# Editing a nanobody against a Brevibacillus DUF2508 family protein

The target is a DUF2508 family protein from Brevibacillus: MIPRALRKLEFAKRGEQMKDLAQTLALLSDQEITLIRKVETCEAYLTIIFAYTEQEGHNYHLVAIEEIMKAVCALQCAWLTDLYHIRLEKAFITNRLQHERGVEQ

The starting nanobody, numbered sequentially along its chain: EVQLVESGGRLVRTGGSLRLSCAASGSTSSIMVMGWFRQAPGKEREVVALIHWGVGITYHADFVKGRFTISRDNAKNTVYLQMNSLKPEDTAVYYCAAMTRSSLDWYWGQGTQVTVSS

This is the structural model for those sequences.
């Protein structure tokens, strides 16, 4: 049998945990938006570099252009990987929030 | 709205070779990146190789250096992963993955098991 005062402490602690999870979810959402913008930036620059190379590439060192594009692609891939992990962590926290909400009801 | 169907995973011996394939269907016109992740039991899913659909530039994770090669067949909306010099640590479920410009969400296949025995 759980005393009435201990039950009140358990509910208050659960409320604080739910607040902490919600704050973490908000921070992860901000990080996700930043990663999305980084990926979009890489895509825009790959597009521009490719189009410029088709038009003006004969004026420049082709192997160097290829290495530049590989570097941008590597950054994009690294940020895509970070985005995957951020979304996975968000999904985990969202599931916890939904489960805890259902238990209270 | 992109559907991915993988095939080719099986049991192979150390040092062996295997070729995975993945066909994309549905709203494929906006595919930005396509490729392969893998997940071993108790580990996080990790990128293996990606190909940028528009420009055709490939990326390979360091741990597959020189052993795995991603390629594509644009006419079939298909990517391949040629896996050579396989090691027991390559044992994992391999997932085909695609990302579209419109949603920047990963679409996943069902996974194909690769097992490398000593």
């Amino acid at each position: 049998m759980i005393p009435r005062a201990l039950r009140k402490l358990e509910f208050a602690k659960r409320g604080e945990q739910m607040k902490d999870l919600a704050q973490t979810l908000a921070l992860l959402s901000d990080q996700e938006i930043t990663l999305i913008r980084k990926v979009e930036t890489c895509e825009a620059y790959l597009t521009i570099i490719f189009a410029y190379t088709e038009q003006e590439g004969h004026n420049y060192h082709l192997v160097a252009i290829e290495e530049i594009m590989k570097a941008v692609c590597a950054l994009q891939c690294a940020w895509l990987t970070d985005l995957y992990h951020i979304r996975l962590e968000k999904a985990f926290i969202t599931n916890r929030l939904q489960h805890e909400r259902g238990v209270e009801q | 709205e992109v559907q991915l169907v993988e095939s080719g995973g099986r049991l192979v011996r150390t040092g062996g070779s295997l070729r995975l394939s993945c066909a994309a269907s549905g709203s494929t016109s906006s595919i930005m990146v396509m490729g392969w992740f893998r997940q071993a039991p108790g580990k996080e899913r990790e990128v293996v190789a990606l190909i940028h659909w528009g420009v055709g530039i490939t990326y390979h994770a360091d741990f597959v250096k020189g052993r795995f090669t991603i390629s594509r067949d644009n006419a079939k909306n298909t990517v391949y992963l040629q896996m050579n010099s396989l090691k027991p640590e390559d044992t994992a479920v391999y997932y085909c993955a695609a990302m579209t410009r419109s949603s920047l969400d990963w679409y996943w296949g069902q996974g194909t098991q690769v097992t490398v025995s000593s």

All structures and binding effects described here are computed, not measured.

## 1. L104D

L104D, in CDR3, is expected to reduce affinity sharply against the starting design, which remains the incumbent (the best design so far). The leucine rests against target I36 and E40, and a backbone hydrogen bond links it to target R87. With aspartate, the nanobody cannot be placed reliably. A negative charge probably suits neither the nonpolar isoleucine nor the acidic glutamate.

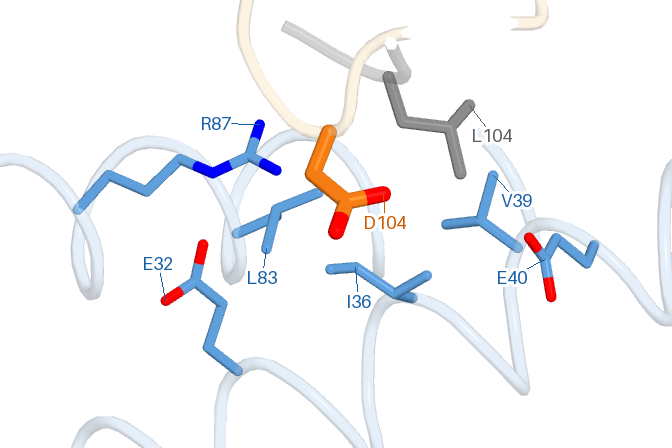
L104D overlaid on the incumbent's pose near target I36, E40 and R87, with the old side chain gray, the new one orange and target residues blue. In every panel, a dashed line is a polar contact in that particular model; the text goes by what most predictions agree on, which may be fewer bonds.

## 2. L50K + R101L

Predicted binding is greatly reduced by L50K + R101L. In the incumbent, CDR2's L50 touches target C77, and CDR3's R101 forms a salt bridge with target E43. One edit puts charge into a nonpolar contact, while the other removes it from an ion pair. No dependable complex emerges to show which matters more.

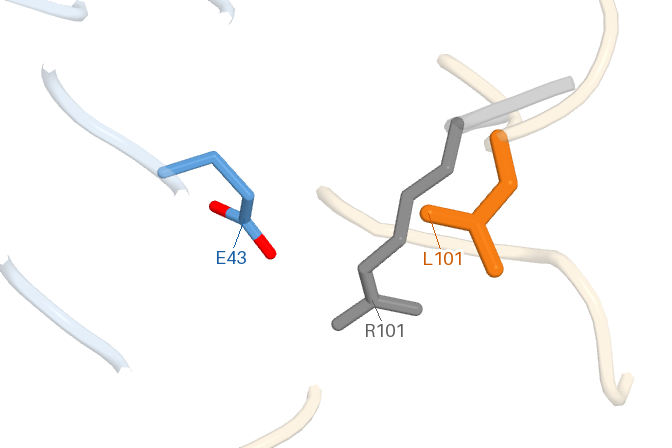
R101L overlaid on the incumbent's pose beside target E43.

## 3. M32F + L104Y

M32F + L104Y underperforms badly in silico. CDR1's M32 lies against target V39, E43 and L80, while binder L104 meets target I36 and E40. Rigid aromatic rings may fit poorly where these slimmer chains sit, but the variant's placement is too uncertain to confirm a clash.

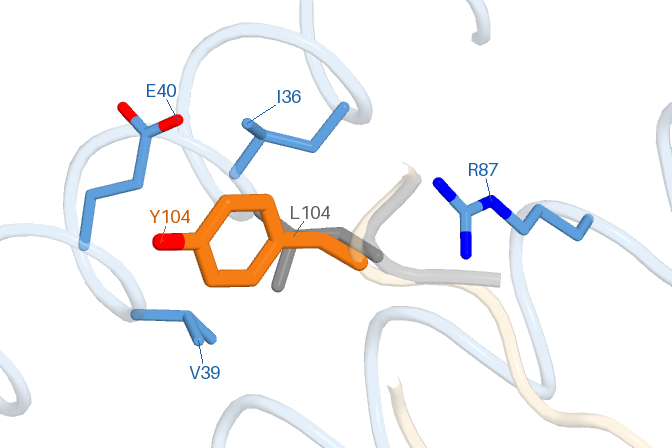
L104Y superimposed on the incumbent's pose near target I36, V39, E40 and R87.

## 4. L104I

L104I is expected to reduce affinity. Isoleucine offers target I36 and E40 the same hydrophobic volume as leucine, yet the model finds no convincing binding mode. Because isoleucine branches closer to the backbone, the likely lesson is that shape matters here as well as hydrophobicity.

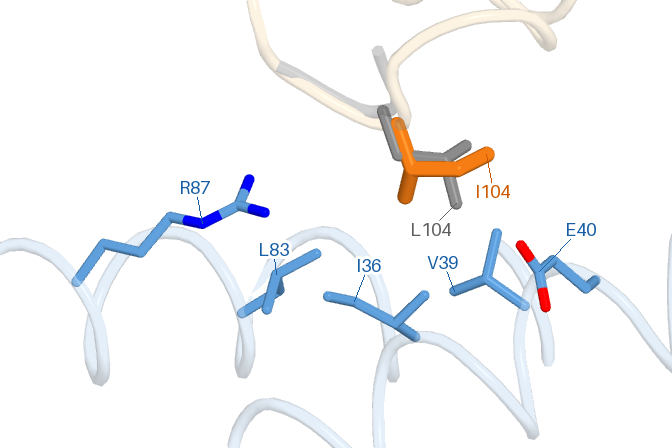
L104I among target I36, V39, E40, L83 and R87.

## 5. V33W + M99V

With V33W + M99V, predicted binding is greatly improved, and this variant becomes the incumbent. In CDR1, V33 reaches only target L80. Tryptophan keeps that contact, extends to target C73 and C77, and hydrogen-bonds to target Q76. CDR3's position 99 touches target L80 as either residue.

Elsewhere, binder H52 gains target C73, and binder L104 trades target E40 for L83. Binder R45 and L50 lose target Y84 and C77, respectively. The indole's broad nonpolar face and hydrogen-bond donor could explain the gain, although neither edit is tested alone.

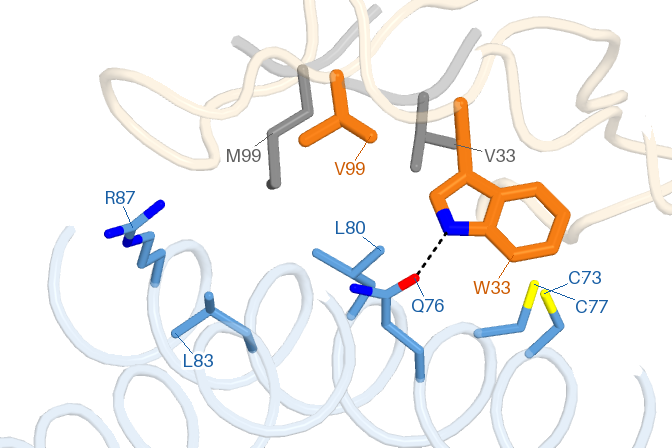
V33W + M99V with target C73, Q76, C77 and L80.

## 6. H52Q + Y59F

The CDR2 pair H52Q + Y59F underperforms the new incumbent in silico. Glutamine preserves histidine's hydrogen bond to target E43 and its contacts with L46 and C73, and adds a hydrogen bond to target Q76. Phenylalanine only grazes target C77, where tyrosine sits more closely. That looser fit may contribute, but the contacts do not clearly explain the decline.

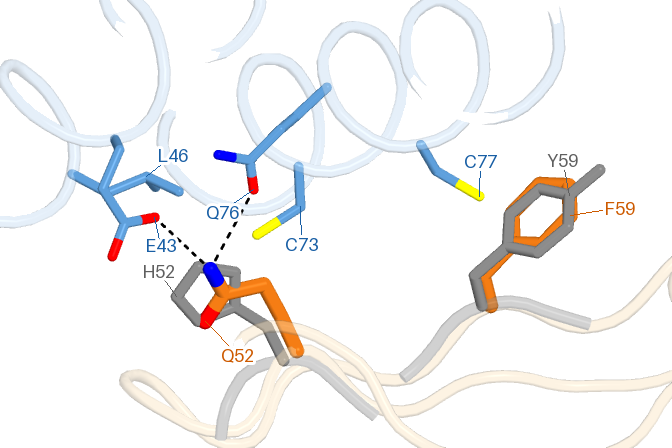
H52Q + Y59F with target E43, L46, C73, Q76 and C77.

## 7. H52D + L104V

H52D + L104V is expected to reduce affinity severely. No trustworthy complex is predicted, so the old contacts are the only guide. Aspartate replaces a hydrogen-bond partner of target E43 with a like charge, inviting repulsion. Valine may be too short to cover target I36, V39 and L83 as leucine does.

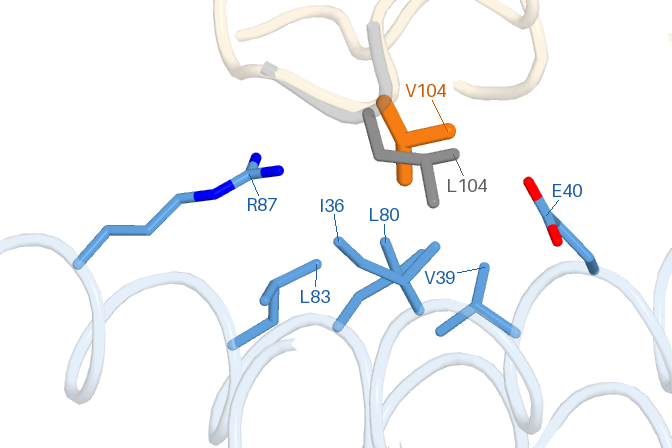
L104V overlaid on the incumbent's pose near target I36, V39, L83 and R87.

## 8. R101H + S103T

Predicted binding is much reduced with R101H + S103T. Histidine, shorter and mostly neutral, is unlikely to reproduce arginine's salt bridge to target E43. Threonine adds a branch where binder S103 shares a backbone hydrogen bond with target R87, possibly disturbing CDR3. With the variant's orientation uncertain, the cause stays open.

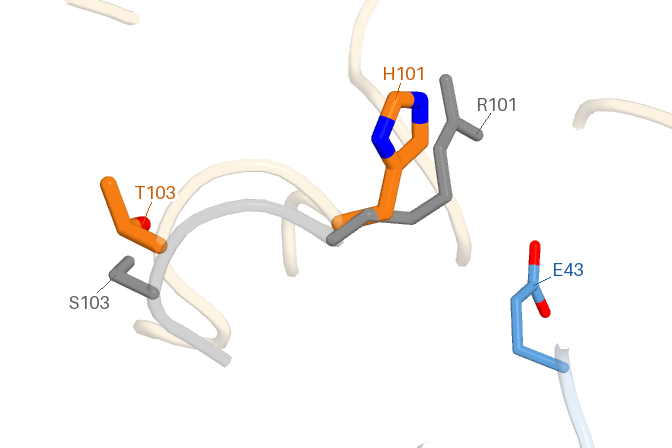
R101H + S103T superimposed on the incumbent's pose beside target E43.

## 9. R101N + W106L

R101N + W106L leaves predicted binding essentially unchanged, and the incumbent stays. Asparagine gives up the salt bridge to target E43 and finds no consistent partner, while leucine touches target Y84 as tryptophan does. Binder V99 moves from target L80 to Y84, which also gains a backbone hydrogen bond with binder L104. Binder W33 loses target L80, and binder Y59 loses target C77. The salt bridge thus appears dispensable, at least in this combination.

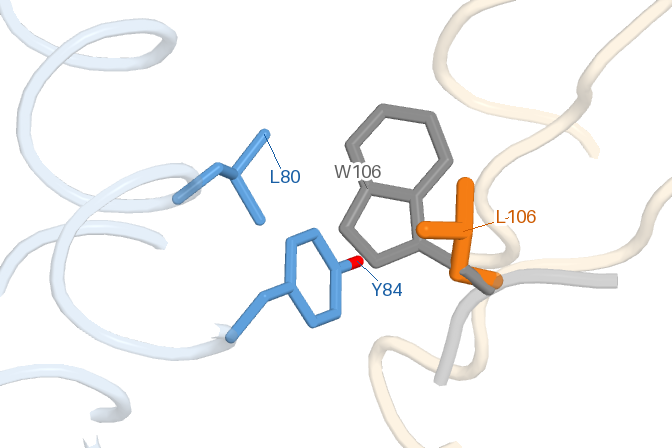
W106L beside target L80 and Y84.

## 10. I57E

I57E, in CDR2, underperforms by a wide margin in silico. Isoleucine nestles against target M69, K70 and C73, whereas the glutamate variant has no well-defined position on the target. A lysine might seem to invite an acid, but its stem is hydrocarbon, and this patch probably needs nonpolar cover more than a countercharge.

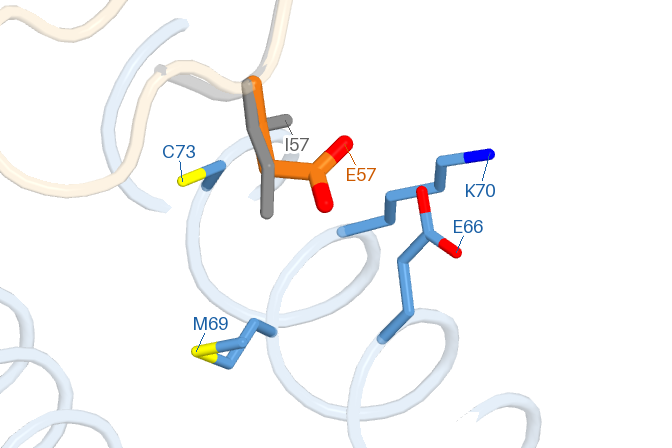
I57E overlaid on the incumbent's pose near target E66, M69, K70 and C73.

## 11. R101Y + L104W

R101Y + L104W is expected to reduce affinity substantially. Tyrosine removes the positive charge facing target E43, and tryptophan brings a double ring to leucine's place against target I36, V39 and L83. Crowding is plausible, though the predicted complex is unreliable and the two effects cannot be separated.

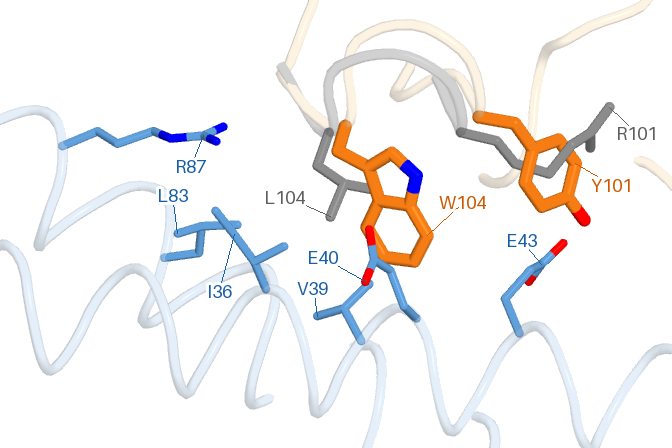
R101Y + L104W superimposed on the incumbent's pose near target I36, V39, E43 and L83.

## 12. H52N + L104Y

For H52N + L104Y, predicted binding is sharply reduced. Asparagine can hydrogen-bond, but may not span target E43, L46 and C73 as histidine does. Tyrosine at binder position 104 again accompanies an uncertain binding mode, as in variant 3. This suggests that the ring fits poorly, although a second edit is present both times.

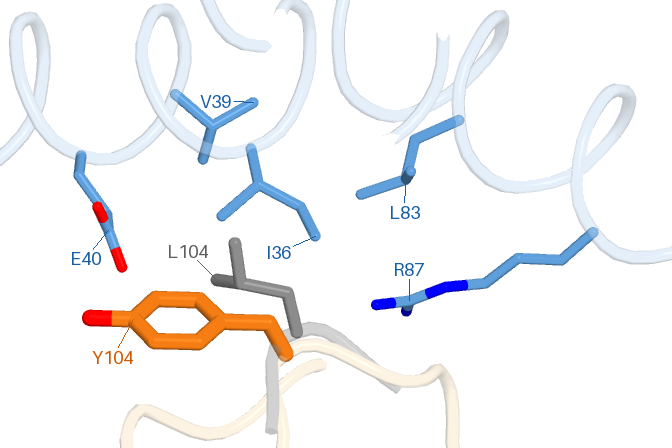
L104Y overlaid on the incumbent's pose among target I36, V39, L83 and R87.

## 13. M32Y + L104D

M32Y + L104D underperforms heavily in silico. Tyrosine replaces the flexible methionine against target V39, E43 and L80, and aspartate brings charge to the hydrophobic target residues I36, V39 and L83. The model cannot settle on a complex. Given variant 1, L104D may be enough to explain this, so little can be inferred about M32Y.

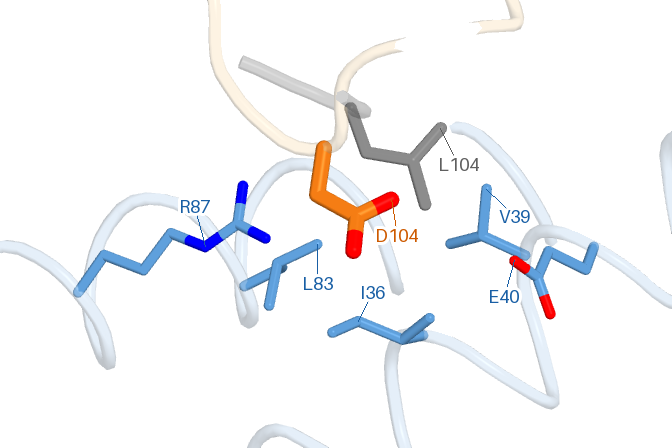
L104D superimposed on the incumbent's pose near target I36, V39, E40 and L83.

## 14. I57Y

I57Y is expected to enhance affinity, and it joins V33W + M99V in the incumbent. Tyrosine keeps isoleucine's contacts with target K70 and C73 and exchanges M69 for A74. Binder V55 gains target L46 and C73, and framework F37 meets target Y84, while binder L104 loses target L83. The broad, uncharged ring probably covers this helical surface better and may help seat the rest of CDR2.

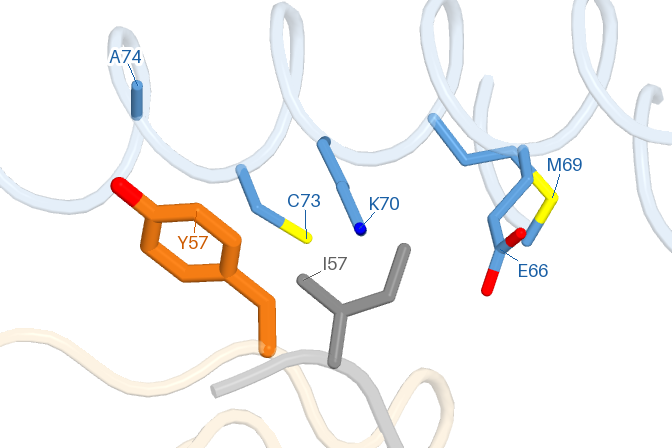
I57Y with target M69, K70, C73 and A74.

## 15. W33V + G54R

Predicted binding is about unchanged with W33V + G54R, so the pair is not carried forward. Valine retains target L80 but gives up tryptophan's contacts with C73, Q76 and C77. In CDR2, glycine merely brushes target F50, whereas arginine lies against it, forms a salt bridge with target E43, and hydrogen-bonds to T47 and the E43 backbone.

Nearby contacts also shift, with binder L50 and Y57 replacing Y59 on target C77. A gain at binder position 54 may be cancelling a loss at 33.

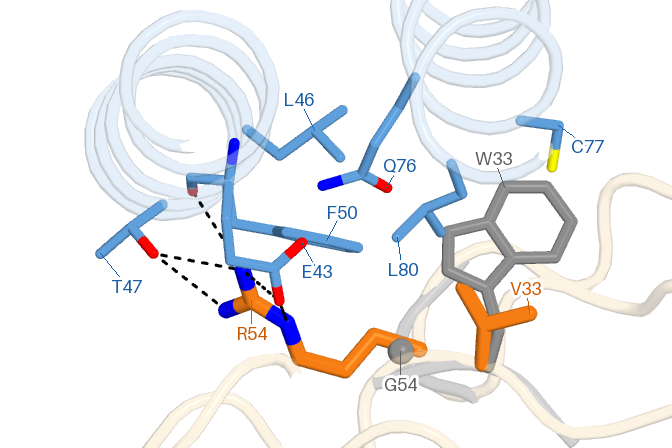
W33V + G54R with target E43, T47, F50, Q76, C77 and L80.

## 16. V55A + Y59W

V55A + Y59W roughly matches the incumbent in silico and does not replace it. Valine touches target L46, F50, M69 and C73, of which alanine keeps only F50. Tryptophan meets target C77 just as tyrosine does, and binder W106 loses target Y84. The contacts do not explain the tie: either those lost matter little or the larger ring compensates.

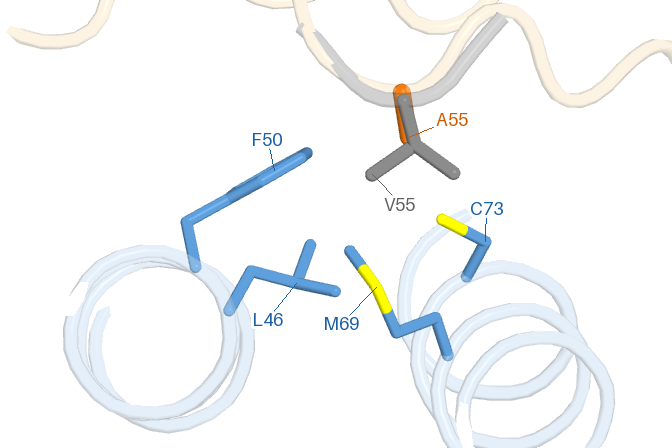
V55A among target L46, F50, M69 and C73.

## 17. G54R + V99M

G54R + V99M outperforms the incumbent in silico and takes its place. Where glycine only skims target F50, arginine again rests on that ring, forms a salt bridge with target E43 and hydrogen-bonds to T47. Methionine, the starting residue at 99, keeps valine's contact with target L80.

Framework E44 gains target L88, and framework R45 gains a backbone hydrogen bond with target Y84. Binder M32 loses target L80, and binder L104 loses target I36 and V39. Comparison with variant 15 suggests a benefit from having R54 and W33 together, though M99 may share the credit.

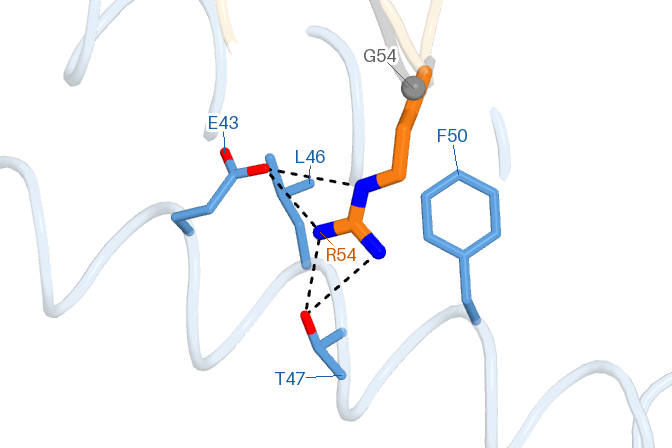
G54R beside target E43, L46, T47 and F50.

## 18. R54I + D105W

R54I + D105W is expected to reduce affinity drastically. Isoleucine cannot supply arginine's polar bonds to target E43 and T47, and tryptophan cannot replace aspartate's salt bridge to target R87. The variant has no credible bound arrangement. Lost charge pairing is a reasonable explanation, though added bulk in CDR3 could also contribute.

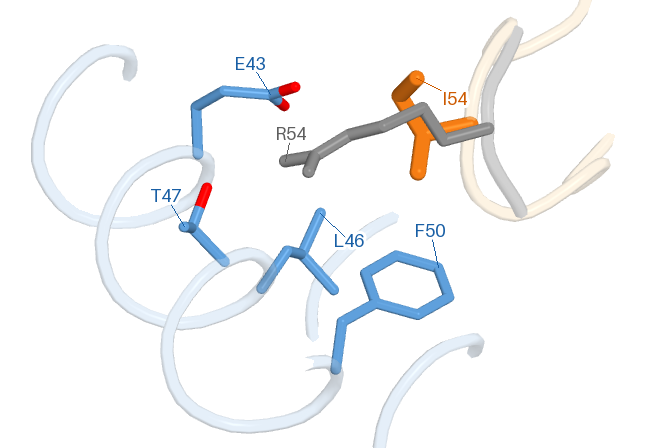
R54I overlaid on the incumbent's pose near target E43, T47 and F50.

## 19. Y57L + M99L

With Y57L + M99L, predicted binding is greatly reduced. Binder L57 retains target K70 and C73 but not tyrosine's contact with A74, and position 99 still touches target L80. The nanobody shifts, and its R101 no longer lies against target E43. The branched leucines may seat the loops differently, but the modest contact changes do not fully explain so large a drop.

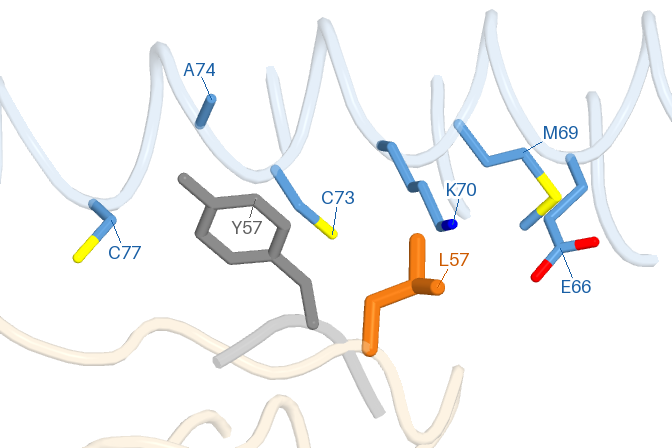
Y57L with target K70, C73, A74 and C77.

## What this target wants from a binder

The best design overall is variant 17, which differs from the start by V33W + G54R + I57Y. Its predicted binding is greatly improved over the start, and its interface is modelled with confidence.

Its sequence: EVQLVESGGRLVRTGGSLRLSCAASGSTSSIMWMGWFRQAPGKEREVVALIHWRVGYTYHADFVKGRFTISRDNAKNTVYLQMNSLKPEDTAVYYCAAMTRSSLDWYWGQGTQVTVSS

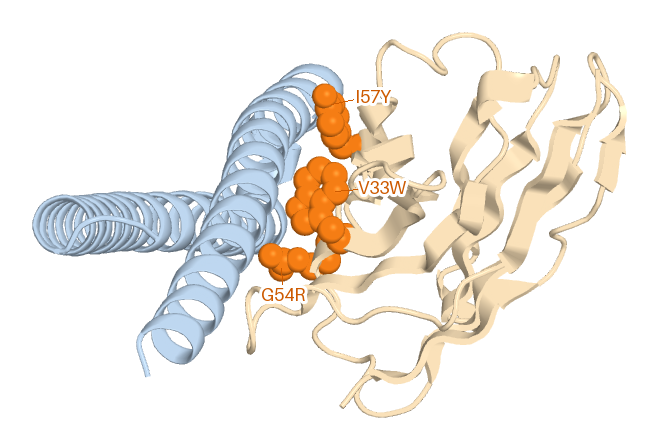
The whole final complex, with the target pale blue, the binder pale orange and the side chains of V33W + G54R + I57Y as orange spheres.

The predictions favor broad aromatic side chains against the target helix carrying C73. Binder W33 covers target C73, C77 and L80 while hydrogen-bonding to Q76, and binder Y57 covers target K70, C73 and A74. Of the retained edits, only I57Y shows its predicted benefit in isolation. Around these rings, binder M32, V55, Y59 and M99 supply further packing, and framework F37 and W108 meet target Y84.

They also favor complementary partners for the target's charges. Target E43 takes a hydrogen bond from binder H52 and salt bridges from binder R54 and R101, although R101 is replaceable in one combination. Target R87 pairs with binder D105 and shares a backbone hydrogen bond with binder L104. Leucine is the preferred side chain at 104, since every variant that changes it fares worse, even with isoleucine.

The predictions argue most directly against acidic residues at binder positions 57 and 104. Paired edits give less certain warnings against aromatic rings at 32 and 104, lysine at 50, replacing H52, leucines at both 57 and 99, and hydrophobic replacements for R54 and D105 together.